Antibody variants against the nucleoid-associated protein Athe_1143

The target was Athe_1143 from Caldicellulosiruptor bescii: MAKNKFPGLGGGFNINQLQKQARKMQEEIEKLQEELNQREIEVSSGGGAVKVVINGKKEIKSIQILPEVVDPEDVETLQDLIVACVNEAIRKVDKMVEEEMQKVTGFGIPGLF

The starting antibody Fv, with its heavy (H:) and light (L:) chains each numbered sequentially, was: VH: QVQLQESGPGLVKPSETLSLTCTVSGFFSRTYLYHWVRQAPGKGLEWLGVIYYDGNTYYNTPFTSRLTISVDTSKNQFSLKLSSVTAADTAVYYCARQYFYQGLHWGQGTLVTVSS VL: EIVLTQSPDFQSVTPKEKVTITCRASQSIDIFLHWYQQKPDQSPKLLIKHASKLESGIPSRFSGSGSGTDFTLTINSLEAEDAATYYCQQMLVIPATFGQGTKLEIK

A model of the two together, with the target as the first chain:
């Protein structure tokens, strides 16, 4: 019993059609990646005390901090809110990219990369 | 920035199983494919196989009976086991990551020597 | 499986000259060919993806062309640091395959 779930294509099997599918999918992936790179999302922590805007490239565009959480006597709480917000922003971007790419790639094509 | 780091024993005795782990620092998700490639000293690159995030695998034909690639998504790791090794399996082993239809980004490589 | 044949196997070159390396596929792979550079004792580094697209961070003296079965990597004005072995790779169909490599040395 072979370990590979899907054998390779084998020589000569209608590879021209598979090449066209791969080319079309590669073009769609590039278009979507470019759009996602520019798409921005906003994430907050502490009930809105810290807000982060991040794009699909994981570039942080802005951080907004409510003055109420800026306390020179408790810098650690502010640091924790910022770390939480940034980490959540990164997770949400990763999830967004994964979900959008799955719409384009669907179930994949056996024997192709 | 993603980095891939191979780890495992550098010396393996003939007839035993070569076992390596690749740790991925950074994003580990369904959008990537994870590869093993090896290079015998002074020789070219040899593709061993690929694993998807969901555990599906494809192996190069000469290795289908000896090679097992696995993934542990909770640790951001994927692994290689190559059974019944001989001196011909002495090589630098690379792990690599691929985004759909794009090229490979490689780890640093680790030399595995098969010797008595 | 798709066999990739590179030419030449070896080339001794002078800095600032133009270098051309070829890769021929045993059957059409459209644009799904990639080029890697491997310096001594280092892992391969992606130079060109999809036959002609320069990877981010790679100097513009590197370029690629071709589709179907015939592909070319060009180094326009070679630098000493380009002494390395270059590999083409197809990643359209499983199993992935590499060319045998082209070693460039500096005269």

None of these binders was made or tested; all structures and binding effects were predicted.

The first mutant combined H:S29G and H:Q102M, which, according to the prediction, made the binder better at holding the target. In CDR-H1, H:S29 had rested against the target's E98. Glycine hardly reached it, but neighbouring H:R30 gained a backbone hydrogen bond to E98, perhaps because the loop could bend more freely. In CDR-H3, methionine grazed target Q26, where glutamine had made no lasting contact. Both substitutions were carried forward.

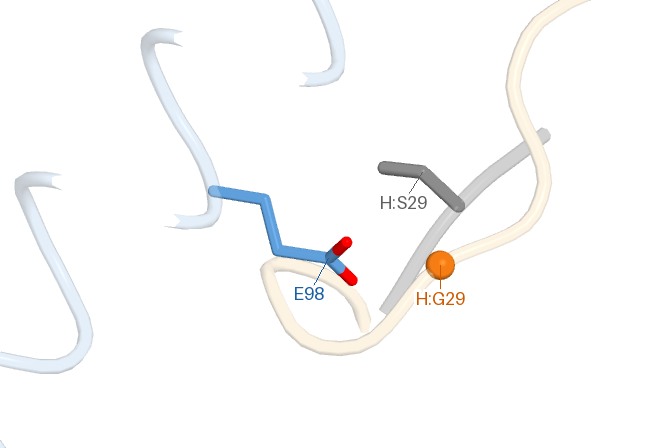
H:S29G is shown beside target E98, with the old side chain gray, the new one orange and the target blue. Dashes in these pictures mark polar contacts in a single prediction; the text follows the consensus of the predictions, so the two can differ.

Next came H:Y58W, H:M102N and L:I94L, which together were predicted to strengthen binding. In CDR-H2, tryptophan lay against target F6, where tyrosine had touched N4 and F6. In CDR-L3, leucine traded target F113 for L9 and L112, while H:N102 made no stable contact. The binder shifted, bringing H:L33 onto target F6 and P110 and taking H:H35, H:W47 and H:V50 off F113. Rearranged hydrophobic packing may have helped, though no single substitution could be credited. All three were kept.

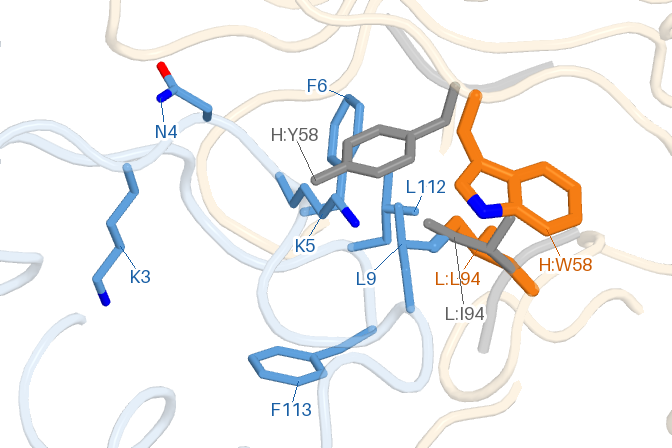
H:Y58W and L:I94L are shown with target N4, F6, L9, L112 and F113.

Following H:L33I and L:F32Y, predicted binding was greatly reduced. In the best design so far, H:L33 of CDR-H1 touched target F6, P110 and L112, and L:F32 of CDR-L1 touched A22, R23 and F113. The mutant could not be placed reliably on the target, so its contacts offered no explanation. A relocated branch or an added hydroxyl may have fitted these largely nonpolar sites poorly. Neither was kept.

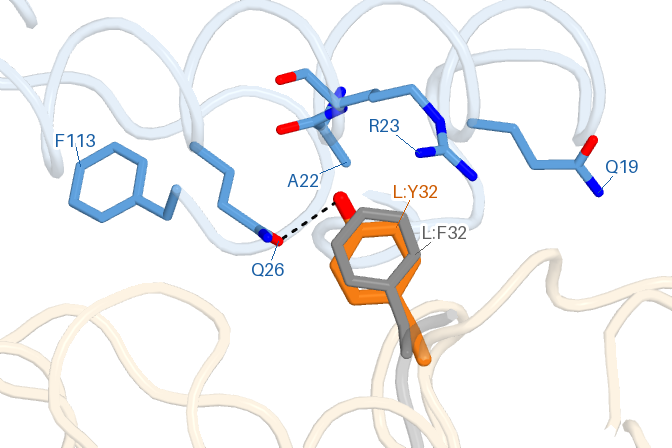
L:F32Y is shown with target A22, R23, Q26 and F113.

With H:F100L and L:M91G engineered in, the binder became a tighter predicted partner. H:F100 in CDR-H3 had spanned target I29, M101 and T105, whereas leucine touched only M101. In CDR-L3, glycine gave up methionine's packing against target L112 and F113 but preserved the hydrogen bond between its backbone and that of F113. H:L33 also gained contact with F113. Smaller side chains may have let the loops settle more comfortably, and both entered the best design so far.

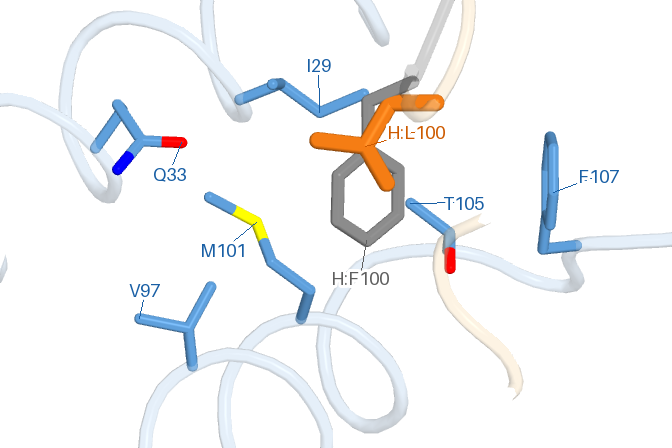
H:F100L is shown among target I29, M101 and T105.

H:I51T and H:Y99P, when placed in the best design so far, shifted computed binding very unfavorably. Position H:51 in CDR-H2 had no stable target contact before or after. H:Y99 in CDR-H3 had packed against target Q33 and hydrogen-bonded to it, and proline did neither. That loss was a plausible cause, although proline's rigid backbone or the polar threonine could also have disturbed the antibody's own structure. The pair was dropped.

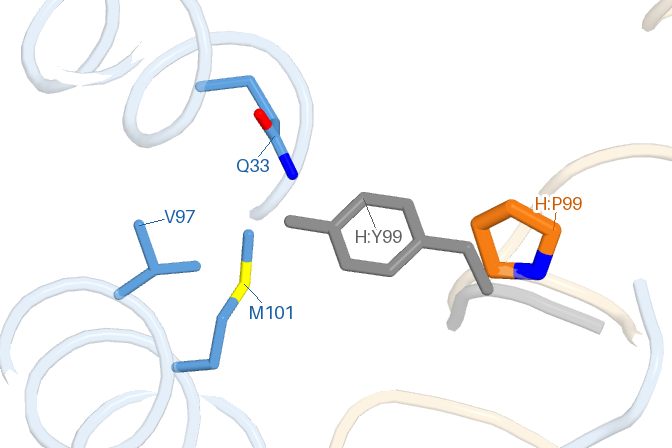
H:Y99P is shown with target Q33, V97 and M101.

As for H:N56D and H:Y59V, both in CDR-H2, this mutant was predicted to bind far more loosely. H:N56 had only brushed target K5, and aspartate lay against F6 instead. Valine retained the backbone hydrogen bond to target N4 but lost tyrosine's contact with K3. Farther away, H:F27 left target D94 and K95. A charge beside a nonpolar ring may have been costly, and neither substitution was retained.

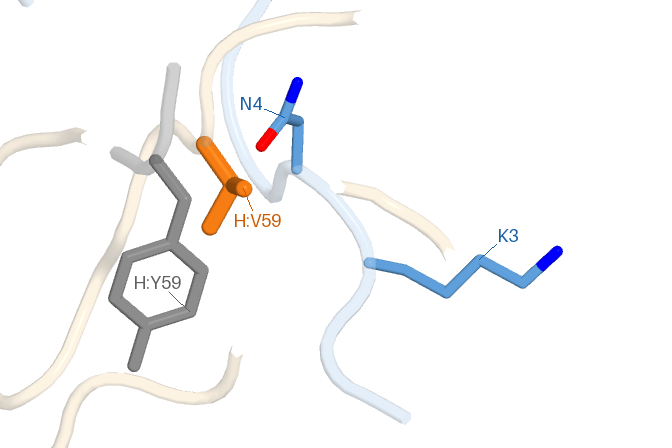
H:Y59V is shown beside target K3 and N4.

According to the prediction, H:Y52L with L:D30S made the binder much worse at holding the target. L:D30 in CDR-L1 had touched target Q19 and formed a salt bridge with R23, and uncharged serine lost both interactions. At H:52 in CDR-H2, glancing contacts with target Q102, F107 and I109 gave way to one with F6, and the binder changed position. The missing charge pair probably contributed. The best design so far stood.

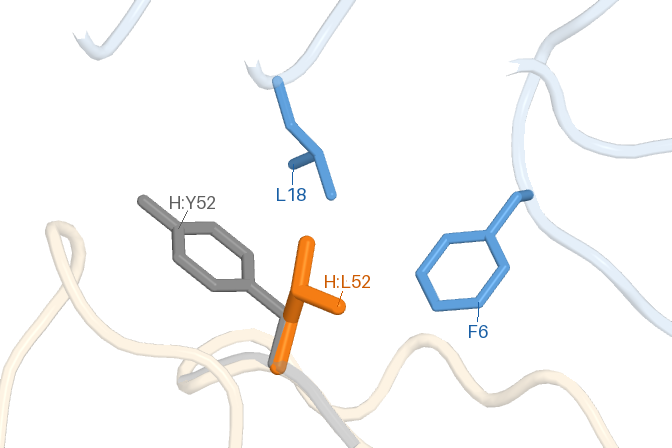
H:Y52L is shown near target F6 and L18, with the old binder laid onto the new pose.

H:L33R and H:Y99V were predicted to make binding weaker. H:L33 had packed against target F113, whereas arginine only skimmed F107 and G108. Valine at H:99 lost target Q33, having neither tyrosine's reach nor its hydroxyl. A new hydrogen bond from H:N56 to target K5 apparently did not compensate for the two losses, and the mutant was set aside.

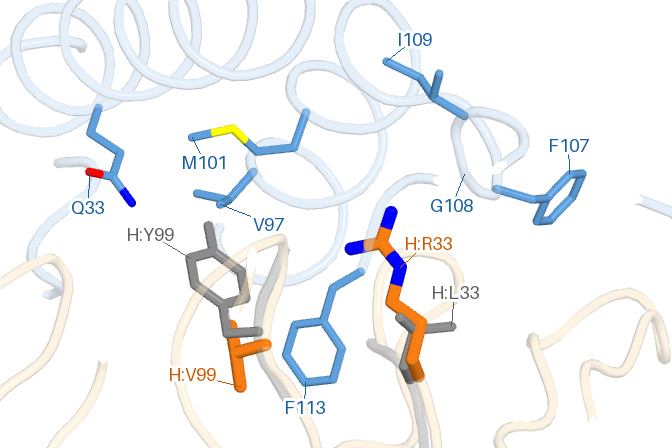
H:L33R and H:Y99V are shown with target Q33, F107, G108 and F113.

Following H:T31V and H:Y59A, modelled binding was essentially unaltered. In CDR-H1, valine kept threonine's contact with target E98 but not with M101. Alanine lost target K3 while keeping the backbone hydrogen bond to N4. This suggested that the ring of H:Y59 was dispensable, and that the earlier setback with H:Y59V owed more to the accompanying aspartate or to valine's branched shape. Neither substitution was adopted.

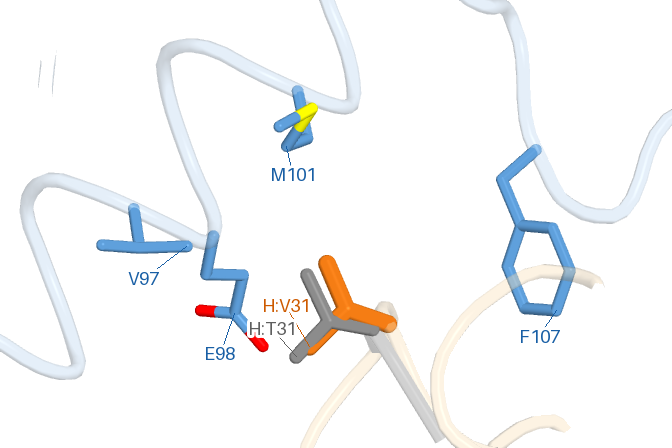
H:T31V is shown with target E98 and M101.

Engineering in H:R30Q, H:Y59D and L:G91D gave the target a far looser predicted partner. H:R30 had touched target E98 and Q102 and made a backbone hydrogen bond to E98, despite lying near the like-charged K95. H:Y59 had held target K3 and N4, and L:G91 the backbone of F113. No dependable structure emerged for this complex, so the cause remained open, although two new negative charges at the interface may have been hard to accommodate. All three were discarded.

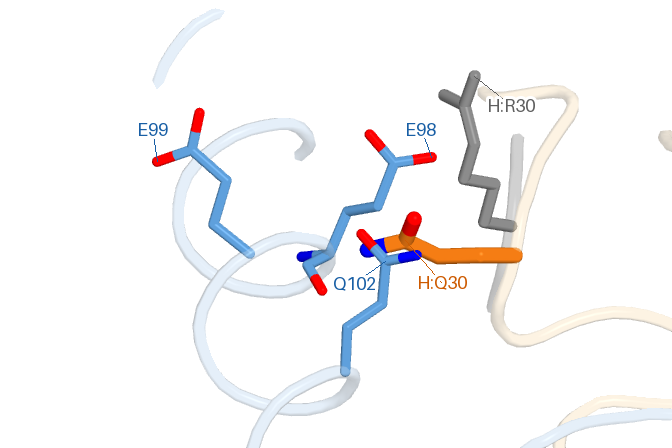
H:R30Q is shown near target E98, E99 and Q102, with the mutant laid onto the earlier design's pose.

Placed in the best design so far, H:F27M, H:G29D and H:Y52I shifted predicted binding unfavorably. The ring of H:F27 in CDR-H1 had lain across target D94, K95 and E98, and methionine found no lasting contact. H:D29 put a negative charge beside E98, and H:R30 lost its hold on that residue. Isoleucine gained packing against target F6 and F113, but lost contacts and repulsion at CDR-H1 seemed to outweigh it. None was carried forward.

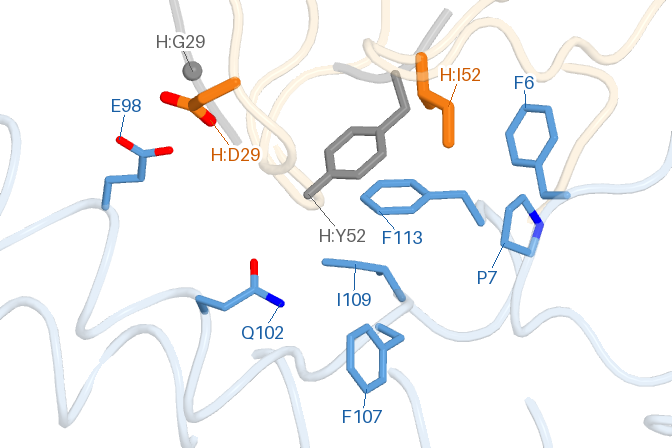
H:Y52I and H:G29D are shown with target F6, E98 and F113.

With L:S28P and L:G91S, the binder was expected to hold the target much more loosely. L:S28 in CDR-L1 had hydrogen-bonded to target Q19 through both backbone and side chain, and proline kept only the backbone bond. Serine at L:91 lost the bond to target F113. CDR-H1 also changed partners, with H:F27 moving from target D94 and K95 to Q102. Either lost hydrogen bond could have mattered, and the pair was rejected.

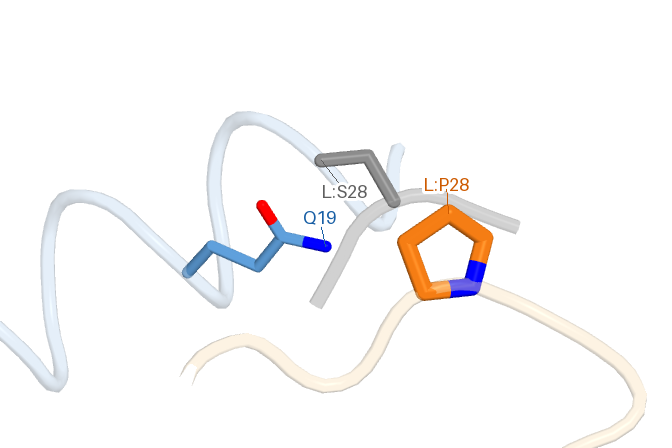
L:S28P is shown beside target Q19.

According to the prediction, L:V93I and L:L94I made the binder about as good at holding the target as before. In CDR-L3, position L:93 moved from target L18 to I15, and L:94 from F113 to L9 and L112. L:H34 gained a hydrogen bond to the backbone of F113. One set of nonpolar contacts had replaced another, suggesting that this patch accepted similar aliphatic side chains. The best design so far was unchanged.

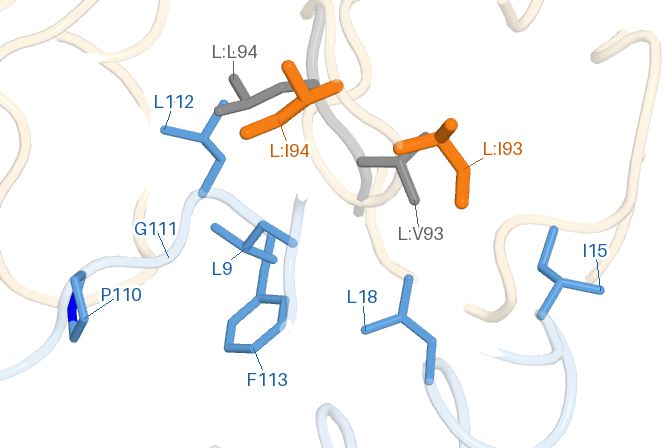
L:V93I and L:L94I are shown with target L9, I15, L18, L112 and F113.

L:G91I together with L:L92A was computed to weaken binding. L:L92 in CDR-L3 had covered target I15, L18 and Q19. Alanine left that helix, instead touching target F113 and taking over the backbone hydrogen bond from L:91, where isoleucine only grazed L112. H:L33 also lost F113. Keeping a bond to the target's tail apparently did not make up for the lost packing, and neither substitution was kept.

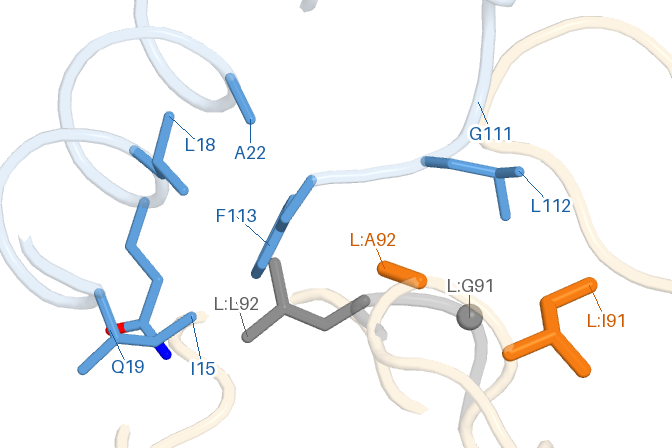
L:L92A and L:G91I are shown with target I15, L18, Q19, L112 and F113.

Following H:Y32F and H:Y99N, predicted binding fell sharply. H:Y32 in CDR-H1 had made no stable target contact, and phenylalanine merely brushed P110. Asparagine at H:99, although able to form hydrogen bonds, lost target Q33 just as proline and valine had. Tyrosine's length and ring therefore seemed important, though each replacement had come with a second substitution. This pair was also dropped.

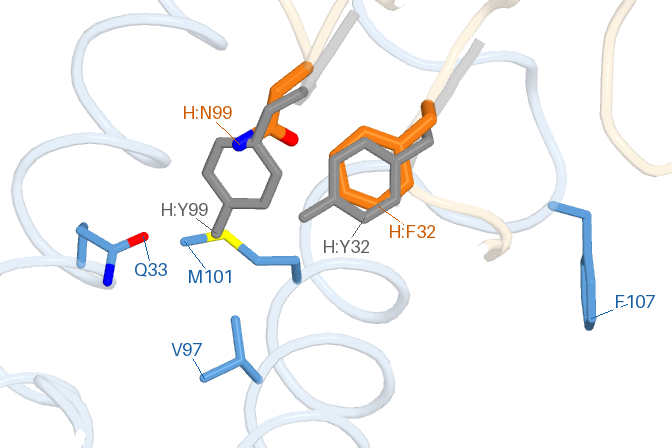
H:Y99N and H:Y32F are shown with target Q33, V97, M101 and F107.

With L:I31D and L:L92P engineered in, the binder was a much looser partner in the prediction. In CDR-L1, aspartate replaced isoleucine's packing against target R23 with a salt bridge. Proline, however, gave up target I15, L18 and Q19 for faint contacts with G111 and L112. The binder shifted, and H:F27 lost target D94, K95 and E98. As with alanine, removing L:L92 was a likely cause, and neither substitution was adopted.

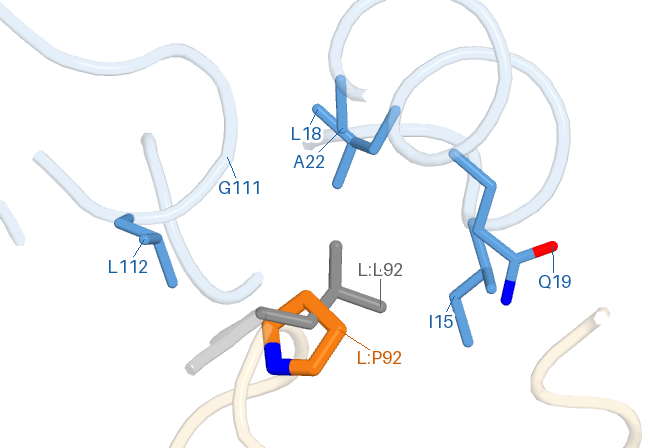
L:L92P is shown with target I15, L18, Q19, G111 and L112.

The best design overall was the fourth mutant, which differed from the start by H:S29G, H:Y58W, H:F100L, H:Q102N, L:M91G and L:I94L. It was predicted to bind far better than the starting antibody, and its interface was modelled with confidence.

Its sequence was: VH: QVQLQESGPGLVKPSETLSLTCTVSGFFGRTYLYHWVRQAPGKGLEWLGVIYYDGNTWYNTPFTSRLTISVDTSKNQFSLKLSSVTAADTAVYYCARQYLYNGLHWGQGTLVTVSS VL: EIVLTQSPDFQSVTPKEKVTITCRASQSIDIFLHWYQQKPDQSPKLLIKHASKLESGIPSRFSGSGSGTDFTLTINSLEAEDAATYYCQQGLVLPATFGQGTKLEIK

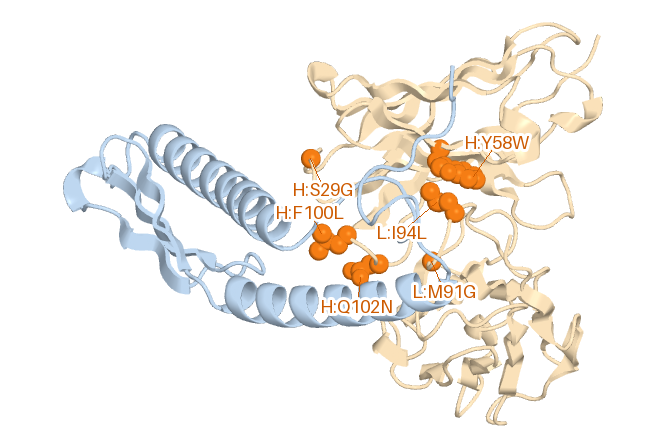
The whole final complex is shown with the target pale blue, the binder pale orange and the side chains that differ from the start as orange spheres.

The predictions favored a binder that held the target's helices and its C-terminal tail together, though the grouped substitutions left each position's role an inference. Along the helix from target I15 to Q33, they favored leucine at L:92 over I15 and L18, a hydrogen-bonding serine at L:28 for Q19, an acidic residue at L:30 for R23, phenylalanine at L:32, and tyrosine at H:99 for Q33. Along target D94 to Q102, they favored an aromatic ring at H:27, glycine at H:29 beside the backbone bond from H:R30, and leucine at H:100. Target F113 was best served by leucine at H:33 and glycine at L:91, and F6 by an aromatic residue at H:58.

Alanine at H:59 and similar aliphatic residues at L:93 and L:94 were tolerated. The predictions argued against an acidic residue beside target E98, charges against F6 or F113, proline at L:28, L:92 or H:99, and shorter side chains that surrendered the helix contacts of L:L92 or H:Y99.